Designing a minibinder against a DUF493 domain-containing protein

The starting design is an 82-residue minibinder that rests its second and third helices on a DUF493 domain-containing protein from a Gammaproteobacteria bacterium. Helix 2 lies across the target's strands and an adjoining loop, while helix 3 reaches its helical region and C-terminus. All structures and effects described here come from computation, not from experiment.

Target: MVFNVFNFKGTAMADEPQSLDEPRLQRLAEMLDQQTTWPADYLFKFIVPVNEADEVKALFLNEALTMRESRTGKYVSVSVNQRVASSAEVVAFYRSAAKIKGLISL

Starting design: DYKELFKKYKKKLKKFLKEIEKYKEKEESSDDDEEDESLERLEFIADIYKDELEEGMVPEDNPPRFFEKISEILNDLIKELK

Co-folded model of the target and the binder:
């Protein structure tokens, strides 16, 4: 087993074009706390393969959901205006969403 | 000034669409279905960028952050196709 410090922190993110890794989530939380009075509405936007859209819906209980299909219907954008109580809740939603295969957080 | 900011992002969108079109021309010589799916995803994200510019409303407190993030995603995806 080859151990390499330089590759260890980046290996999980190598296959995804854009993802919210933990350092980016922390910067987001800090910026939100500087600019936001909680509770607040936060707009989540995701791109997923069409067969994963129901999983995204299951993350969000009772908020207005807008879905839009790509031209051939292979991808869906999901927009959710979610009431959140803290920046930690925003981060938790992004972490849960990141478990969904093929999801891009916008 | 939101007017100048939206003008900047409209210019970025035009640039992204131009690059996507170049890749579409290159794709004609390829039979790789994964590249076609990547192109469709790129076009879709660019369409979302366009629609948000036209609607002008993002619930976030910082609209420039939203467009800068989508711009970063598009840049990264285009680099992967090249």
């Amino acid at each position: 087993m080859v151990f390499n410090v330089f590759n260890f922190k980046g290996t999980a993110m190598a296959d995804e074009p854009q993802s919210l890794d933990e350092p980016r989530l922390q910067r987001l939380a800090e910026m939100l706390d500087q600019q936001t009075t909680w509770p607040a509405d936060y707009l989540f936007k995701f791109i997923v393969p069409v067969n994963e859209a129901d999983e995204v819906k299951a993350l969000f209980l009772n908020e207005a959901l807008t879905m839009r299909e790509s031209r051939t219907g292979k991808y869906v954008s999901v927009s959710v205006n979610q009431r959140v109580a803290s920046s930690a809740e925003v981060v938790a939603f992004y972490r849960s969403a990141a478990k969904i295969k093929g999801l891009i957080s916008l | 000034d939101y007017k100048e900011l939206f003008k900047k992002y409209k210019k970025k969108l035009k640039k992204f669409l131009k690059e996507i079109e170049k890749y579409k021309e290159k794709e004609e010589s390829s039979d790789d279905d994964e590249e076609d799916e990547s192109l469709e995803r790129l076009e879709f994200i660019a369409d979302i960028y366009k629609d948000e510019l036209e609607e002008g409303m993002v619930p976030e407190d910082n609209p420039p952050r939203f467009f800068e993030k989508i711009s970063e995603i598009l840049n990264d995806l285009i680099k992967e196709l090249k």

The binder's F44 sits in a broad patch on the strands, with charged residues around it. Each design is made from the baseline, the best design up to that point, and compared with it.

Relative to the starting design, D47W makes the predicted interaction with the target much weaker. The helix 2 aspartate only grazes the target's R68, and with tryptophan there the binder finds no reliable placement. A large aromatic ring may be hard to accommodate at this charged edge.

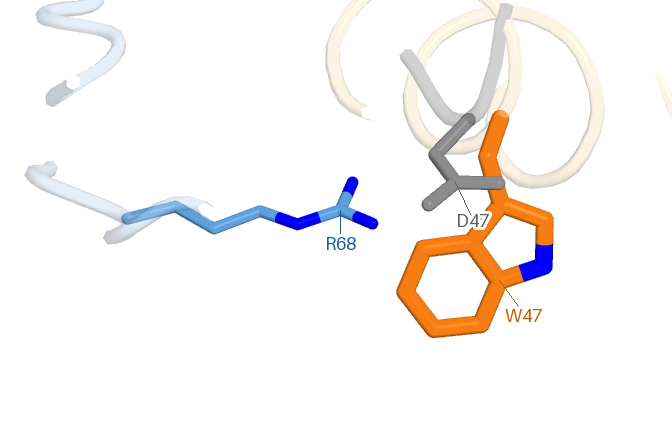
D47W beside the target's R68, overlaid on the earlier pose, with the old side chain in gray, the new one in orange and target residues in blue. Here and below, any dashes link polar atoms that lie close in one sampled model; only those that persist from model to model count as bonds in the text.

The predicted grip of the E40R variant loosens sharply. The binder's E40, on helix 2, hydrogen-bonds to the target's S70 and T72 and lies against K74 and Y75. The variant has no dependable pose, plausibly because arginine cannot accept those hydrogen bonds and brings positive charge to a loop that already carries R71 and K74.

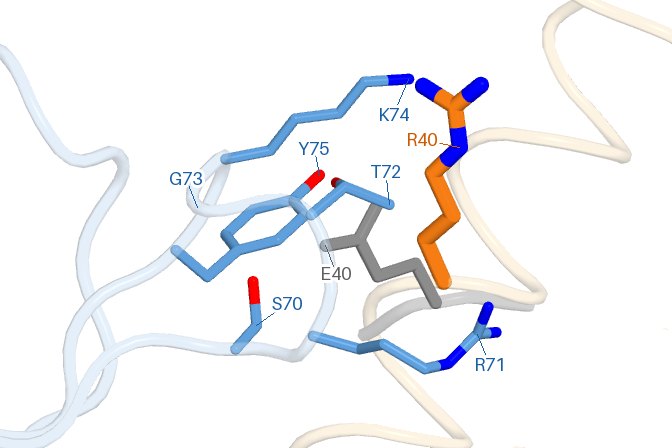
E40R overlaid on the earlier pose, with the target's S70 through Y75.

R41V against the baseline comes out stronger in the prediction. The helix 2 arginine lies against the target's Y75 and I104, whereas valine keeps only Y75. The binder shifts, bringing its S38 and L42 onto the target's F8 and its I45 onto L106, while giving up some contacts, including those of F66 and K69. A compact nonpolar side chain probably lets the helix settle against these hydrophobic residues. This design becomes the baseline.

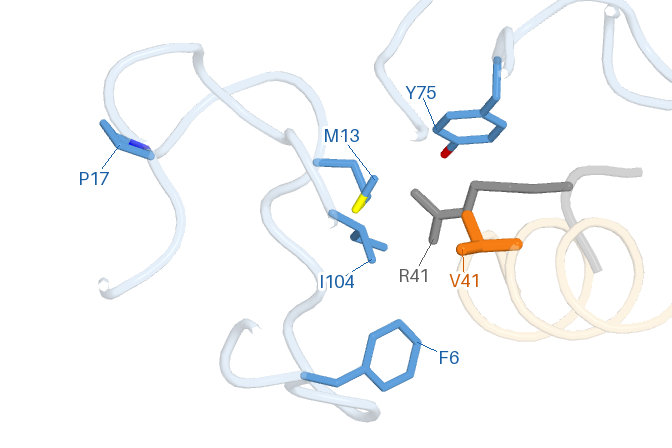
R41V with the target's F6, M13, P17, Y75 and I104.

E28A leaves the predicted interaction about as strong as before. Neither side chain at this binder loop position makes lasting contact with the target. Salt bridges to the target's K74 and R24 disappear elsewhere at no evident cost, and the replacement is not kept.

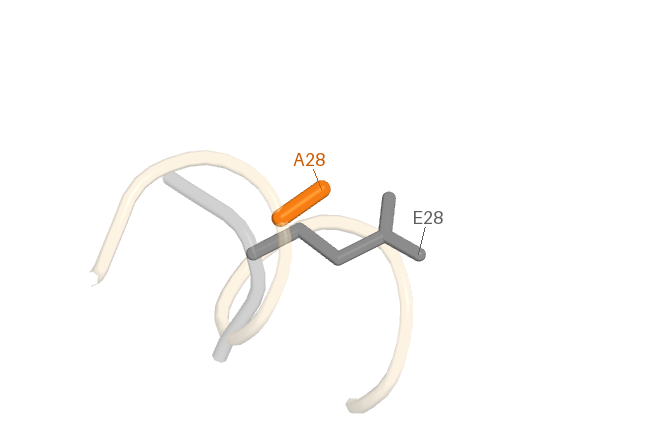
E28A, with no target residue near enough to draw.

With E34K, E40D, R65Y and F66I together, the modelled grip tightens. On helix 3, R65 touches the target's L32 and Y42; tyrosine keeps these, adds M31 and Q35, and hydrogen-bonds to Q35 through its backbone. On helix 2, the shorter D40 retains a hydrogen bond to the target's T72 but loses the one to S70. Neither K34 nor I66 holds a steady contact. An aromatic ring seems well suited to the largely nonpolar patch at M31 and L32, but no single replacement can be credited. All four enter the baseline.

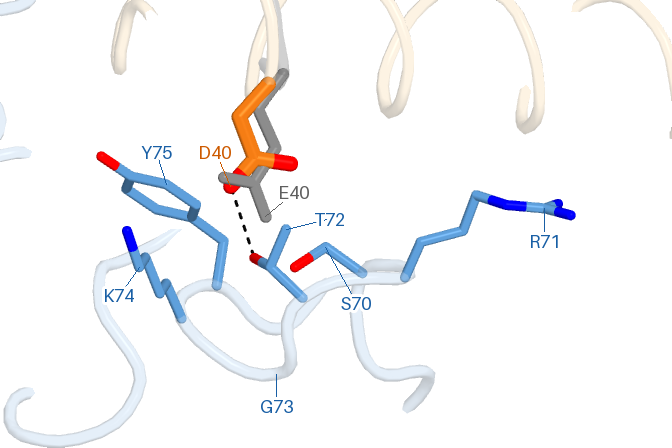
E40D with the target's S70 through Y75.

S38A, compared with the baseline, is predicted to bind far more weakly. The helix 2 serine rests against the target's F8, and alanine loses that contact. The binder moves, parting its L42 from F8, D40 from Y75 and Y65 from Y42. The serine may help seat the helix, though its modest contact hardly explains so large an effect.

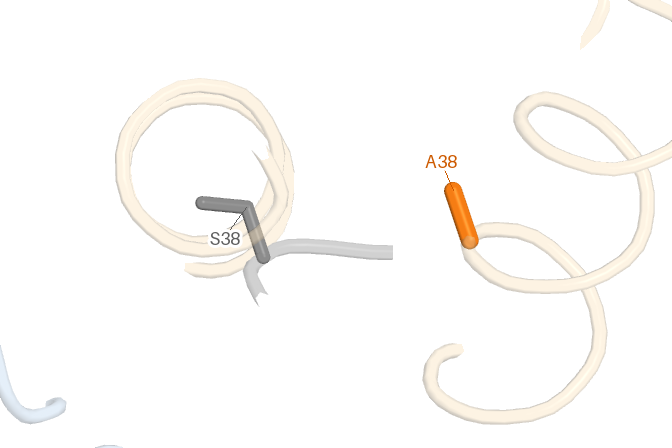
S38A, with the earlier binder overlaid on the new pose and no target residue near enough to draw.

Relative to the baseline, E52R makes the computed interaction much weaker. The helix 2 glutamate forms a salt bridge with the target's K45. Arginine instead lies against K45 and L106 and hydrogen-bonds to the backbone of L43 and L106. The pose shifts, adding polar contacts at the target's R71 and T72 but pulling the binder's S38 and L42 off F8 and its I45 off L106. The new bonds apparently cannot repay the lost charge pairing and packing.

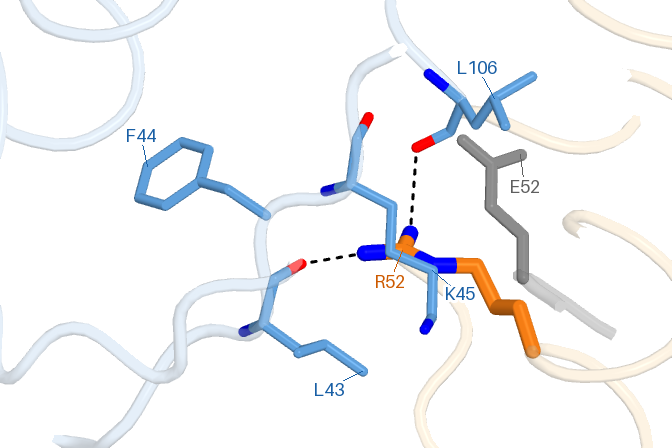
E52R with the target's L43, F44, K45 and L106, the earlier binder overlaid on the new pose.

The modelled grip of the F44N variant loosens greatly. From the middle of helix 2, phenylalanine covers the target's I47, R68, E69, S70, Y75, V76 and S77. Asparagine reaches only I47 and S70. A small polar side chain presumably leaves this broad patch unfilled, which marks the ring as a likely anchor.

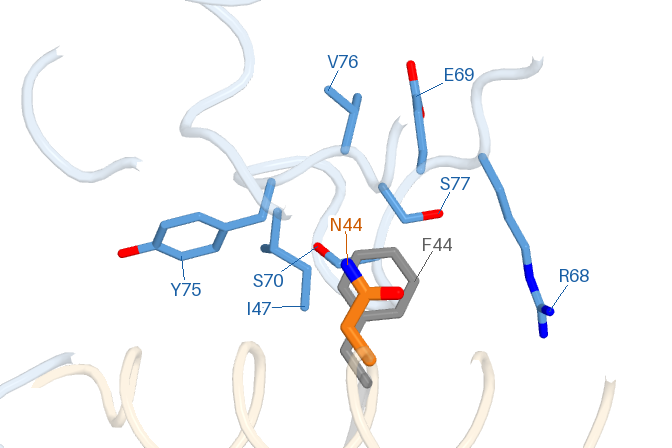
F44N with the target's I47, R68 to S70 and Y75 to S77.

E35K is predicted to bind more strongly than the baseline. Neither residue at this helix 2 position steadily touches the target, so the effect appears indirect. Nearby, the binder's D36 gains a salt bridge with the target's R71, D40 bonds to the R71 backbone, and E37 takes over from D40 against Y75, while V41 leaves F8. A lysine in this very acidic stretch might steady the start of the helix. The replacement joins the baseline.

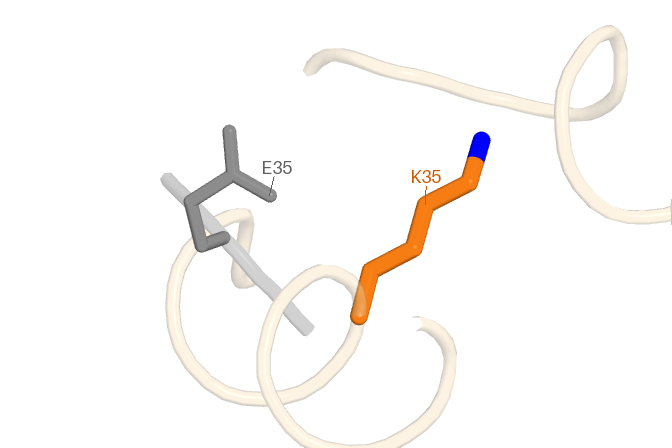
E35K, with the earlier binder overlaid on the new pose and no target residue near enough to draw.

P64L makes the predicted interaction much weaker. The proline opens helix 3 and sits against the target's Q35, and the leucine variant cannot be placed with confidence. Proline's rigidity may be what sets the turn into this helix.

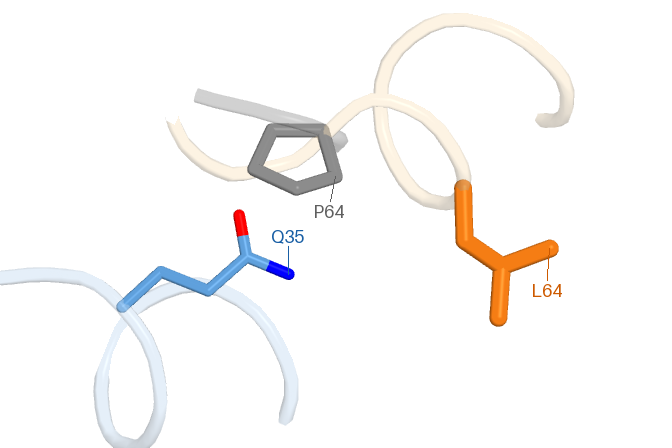
P64L overlaid on the earlier pose, beside the target's Q35.

With I48L, the computed grip loosens sharply. The helix 2 isoleucine nestles against the target's I47 and L106, while leucine yields no trustworthy pose. The two are equal in size and similarly hydrophobic, so the site probably depends on side-chain shape.

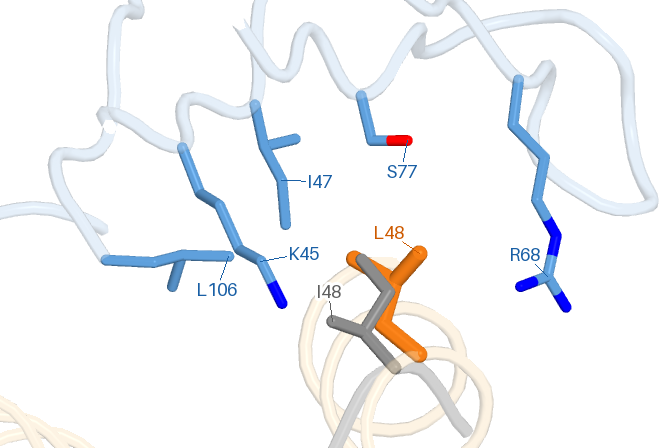
I48L with the target's K45, I47, R68, S77 and L106.

The combination of L42M, I45V, I48V and P63L is far weaker than the baseline in the prediction. On helix 2, L42 meets the target's F6 and F8, and I45 and I48 both meet I47 and L106; the loop residue P63 just brushes Q35. No convincing complex forms. Shortening both isoleucines could loosen the hydrophobic center, but the individual effects cannot be separated.

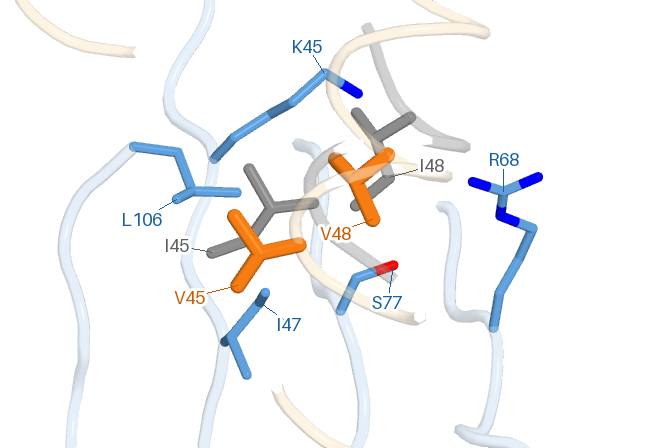
I48V and I45V with the target's K45, I47, R68, S77 and L106.

Together, E37S, D40V, Y65Q and K82R make the modelled interaction much weaker. In the baseline, the binder's E37 hydrogen-bonds to the target's Y75, D40 bonds to S70, R71 and T72, and Y65 covers the patch around L32; the terminal K82 scarcely reaches K9. The variant has no reliable pose. Valine cannot supply aspartate's hydrogen bonds and glutamine lacks tyrosine's ring, so several losses may contribute.

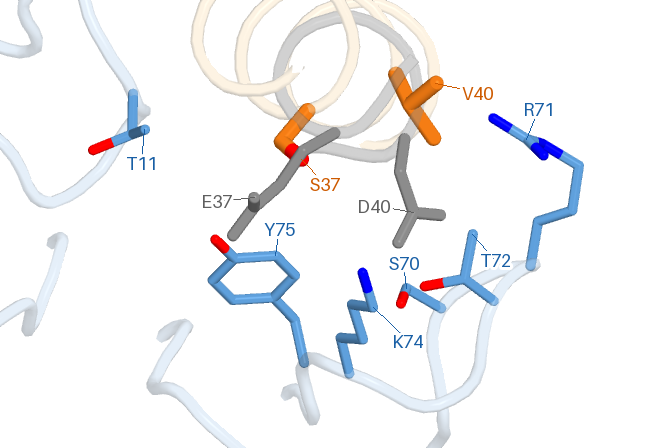
D40V and E37S overlaid on the earlier pose, with the target's T11, S70, R71, T72, K74 and Y75.

The predicted grip of the L81G variant loosens greatly. Leucine at the end of helix 3 leans on the target's F8. Glycine makes no lasting contact, and the binder adopts a different pose. Losing both the nonpolar side chain and its support for the helix may be responsible.

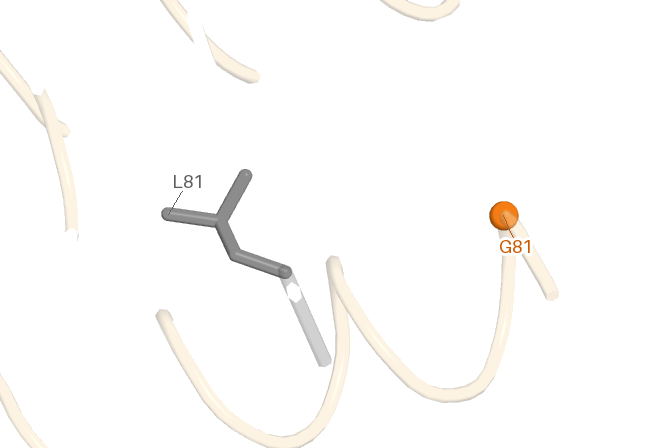
L81G, with the earlier binder overlaid on the new pose and no target residue near enough to draw.

A design with K34Q, D47E, E68D and E80L is predicted to be about equivalent to the baseline. On helix 2, Q34 stays marginal, while the longer E47 forms a salt bridge with the target's R68. On helix 3, D68 keeps contact with the target's M31 and pairs with R27. The binder's L80 keeps F8 and gains a backbone hydrogen bond to K9, but gives up V5 and F6. Gains and losses may cancel, and none of these replacements is kept.

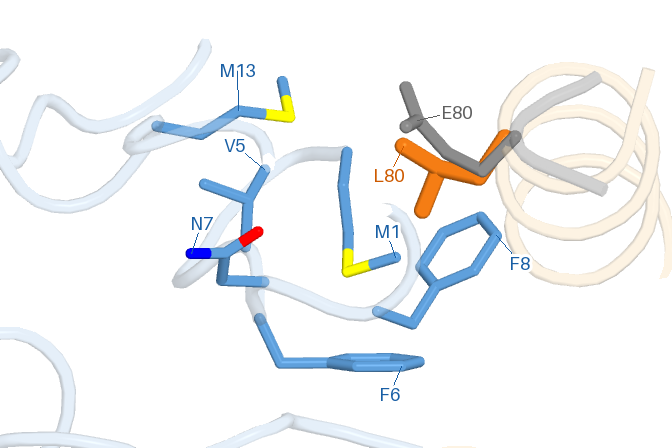
E80L with the target's M1, V5, F6, N7, F8 and M13.

Relative to the baseline, D51N makes the computed interaction neither clearly stronger nor weaker. The helix 2 aspartate forms a salt bridge with the target's R68, which asparagine hardly reaches. The binder's D47 picks up that bridge, suggesting that either acid can serve. The baseline stays unchanged.

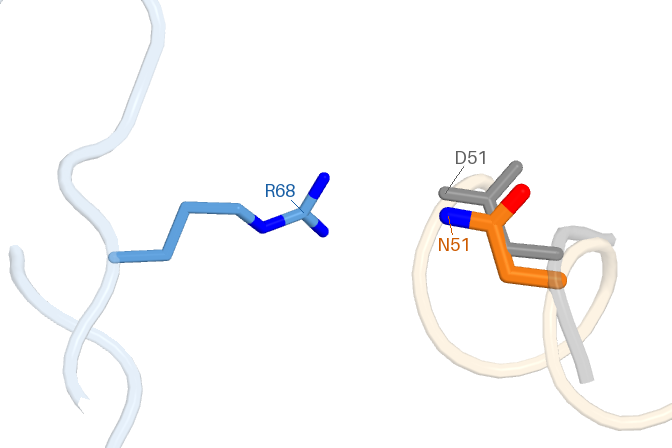
D51N beside the target's R68.

The best design overall is the baseline reached with E35K, which also carries E34K, E40D, R41V, R65Y and F66I. Its modelled interface is confident, and it is predicted to bind far better than the starting design.

Final design: DYKELFKKYKKKLKKFLKEIEKYKEKEESSDDDKKDESLDVLEFIADIYKDELEEGMVPEDNPPYIFEKISEILNDLIKELK

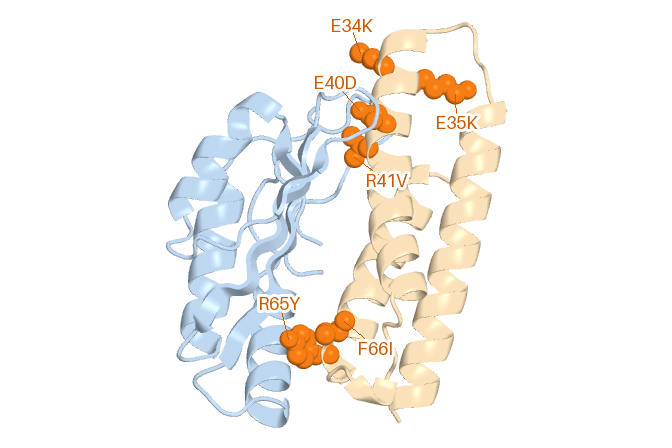
The final complex, with the target in pale blue, the binder in pale orange and side chains that differ from the start as orange spheres.

The predictions favor a closely fitted hydrophobic center on the binder's helix 2: an aromatic ring at 44 over the target's strands, isoleucine at 48 beside I45 against the target's I47 and L106, and compact valine at 41. The binder's S38, L42 and L81 are best retained near the target's F8. Helix 3 does well starting with P64 and Y65, although the tyrosine is never tested alone.

Around this center, the predictions favor acidic binder residues: at 40 for the target's S70 to T72 loop, at 52 for K45, and at 47 or 51 for R68. Lysine at binder position 35 appears to help indirectly. They argue against arginine at 40 or 52, tryptophan at 47, shrinking the side chain at 44 or 81, and assuming that one hydrophobic residue can stand in for another at 48.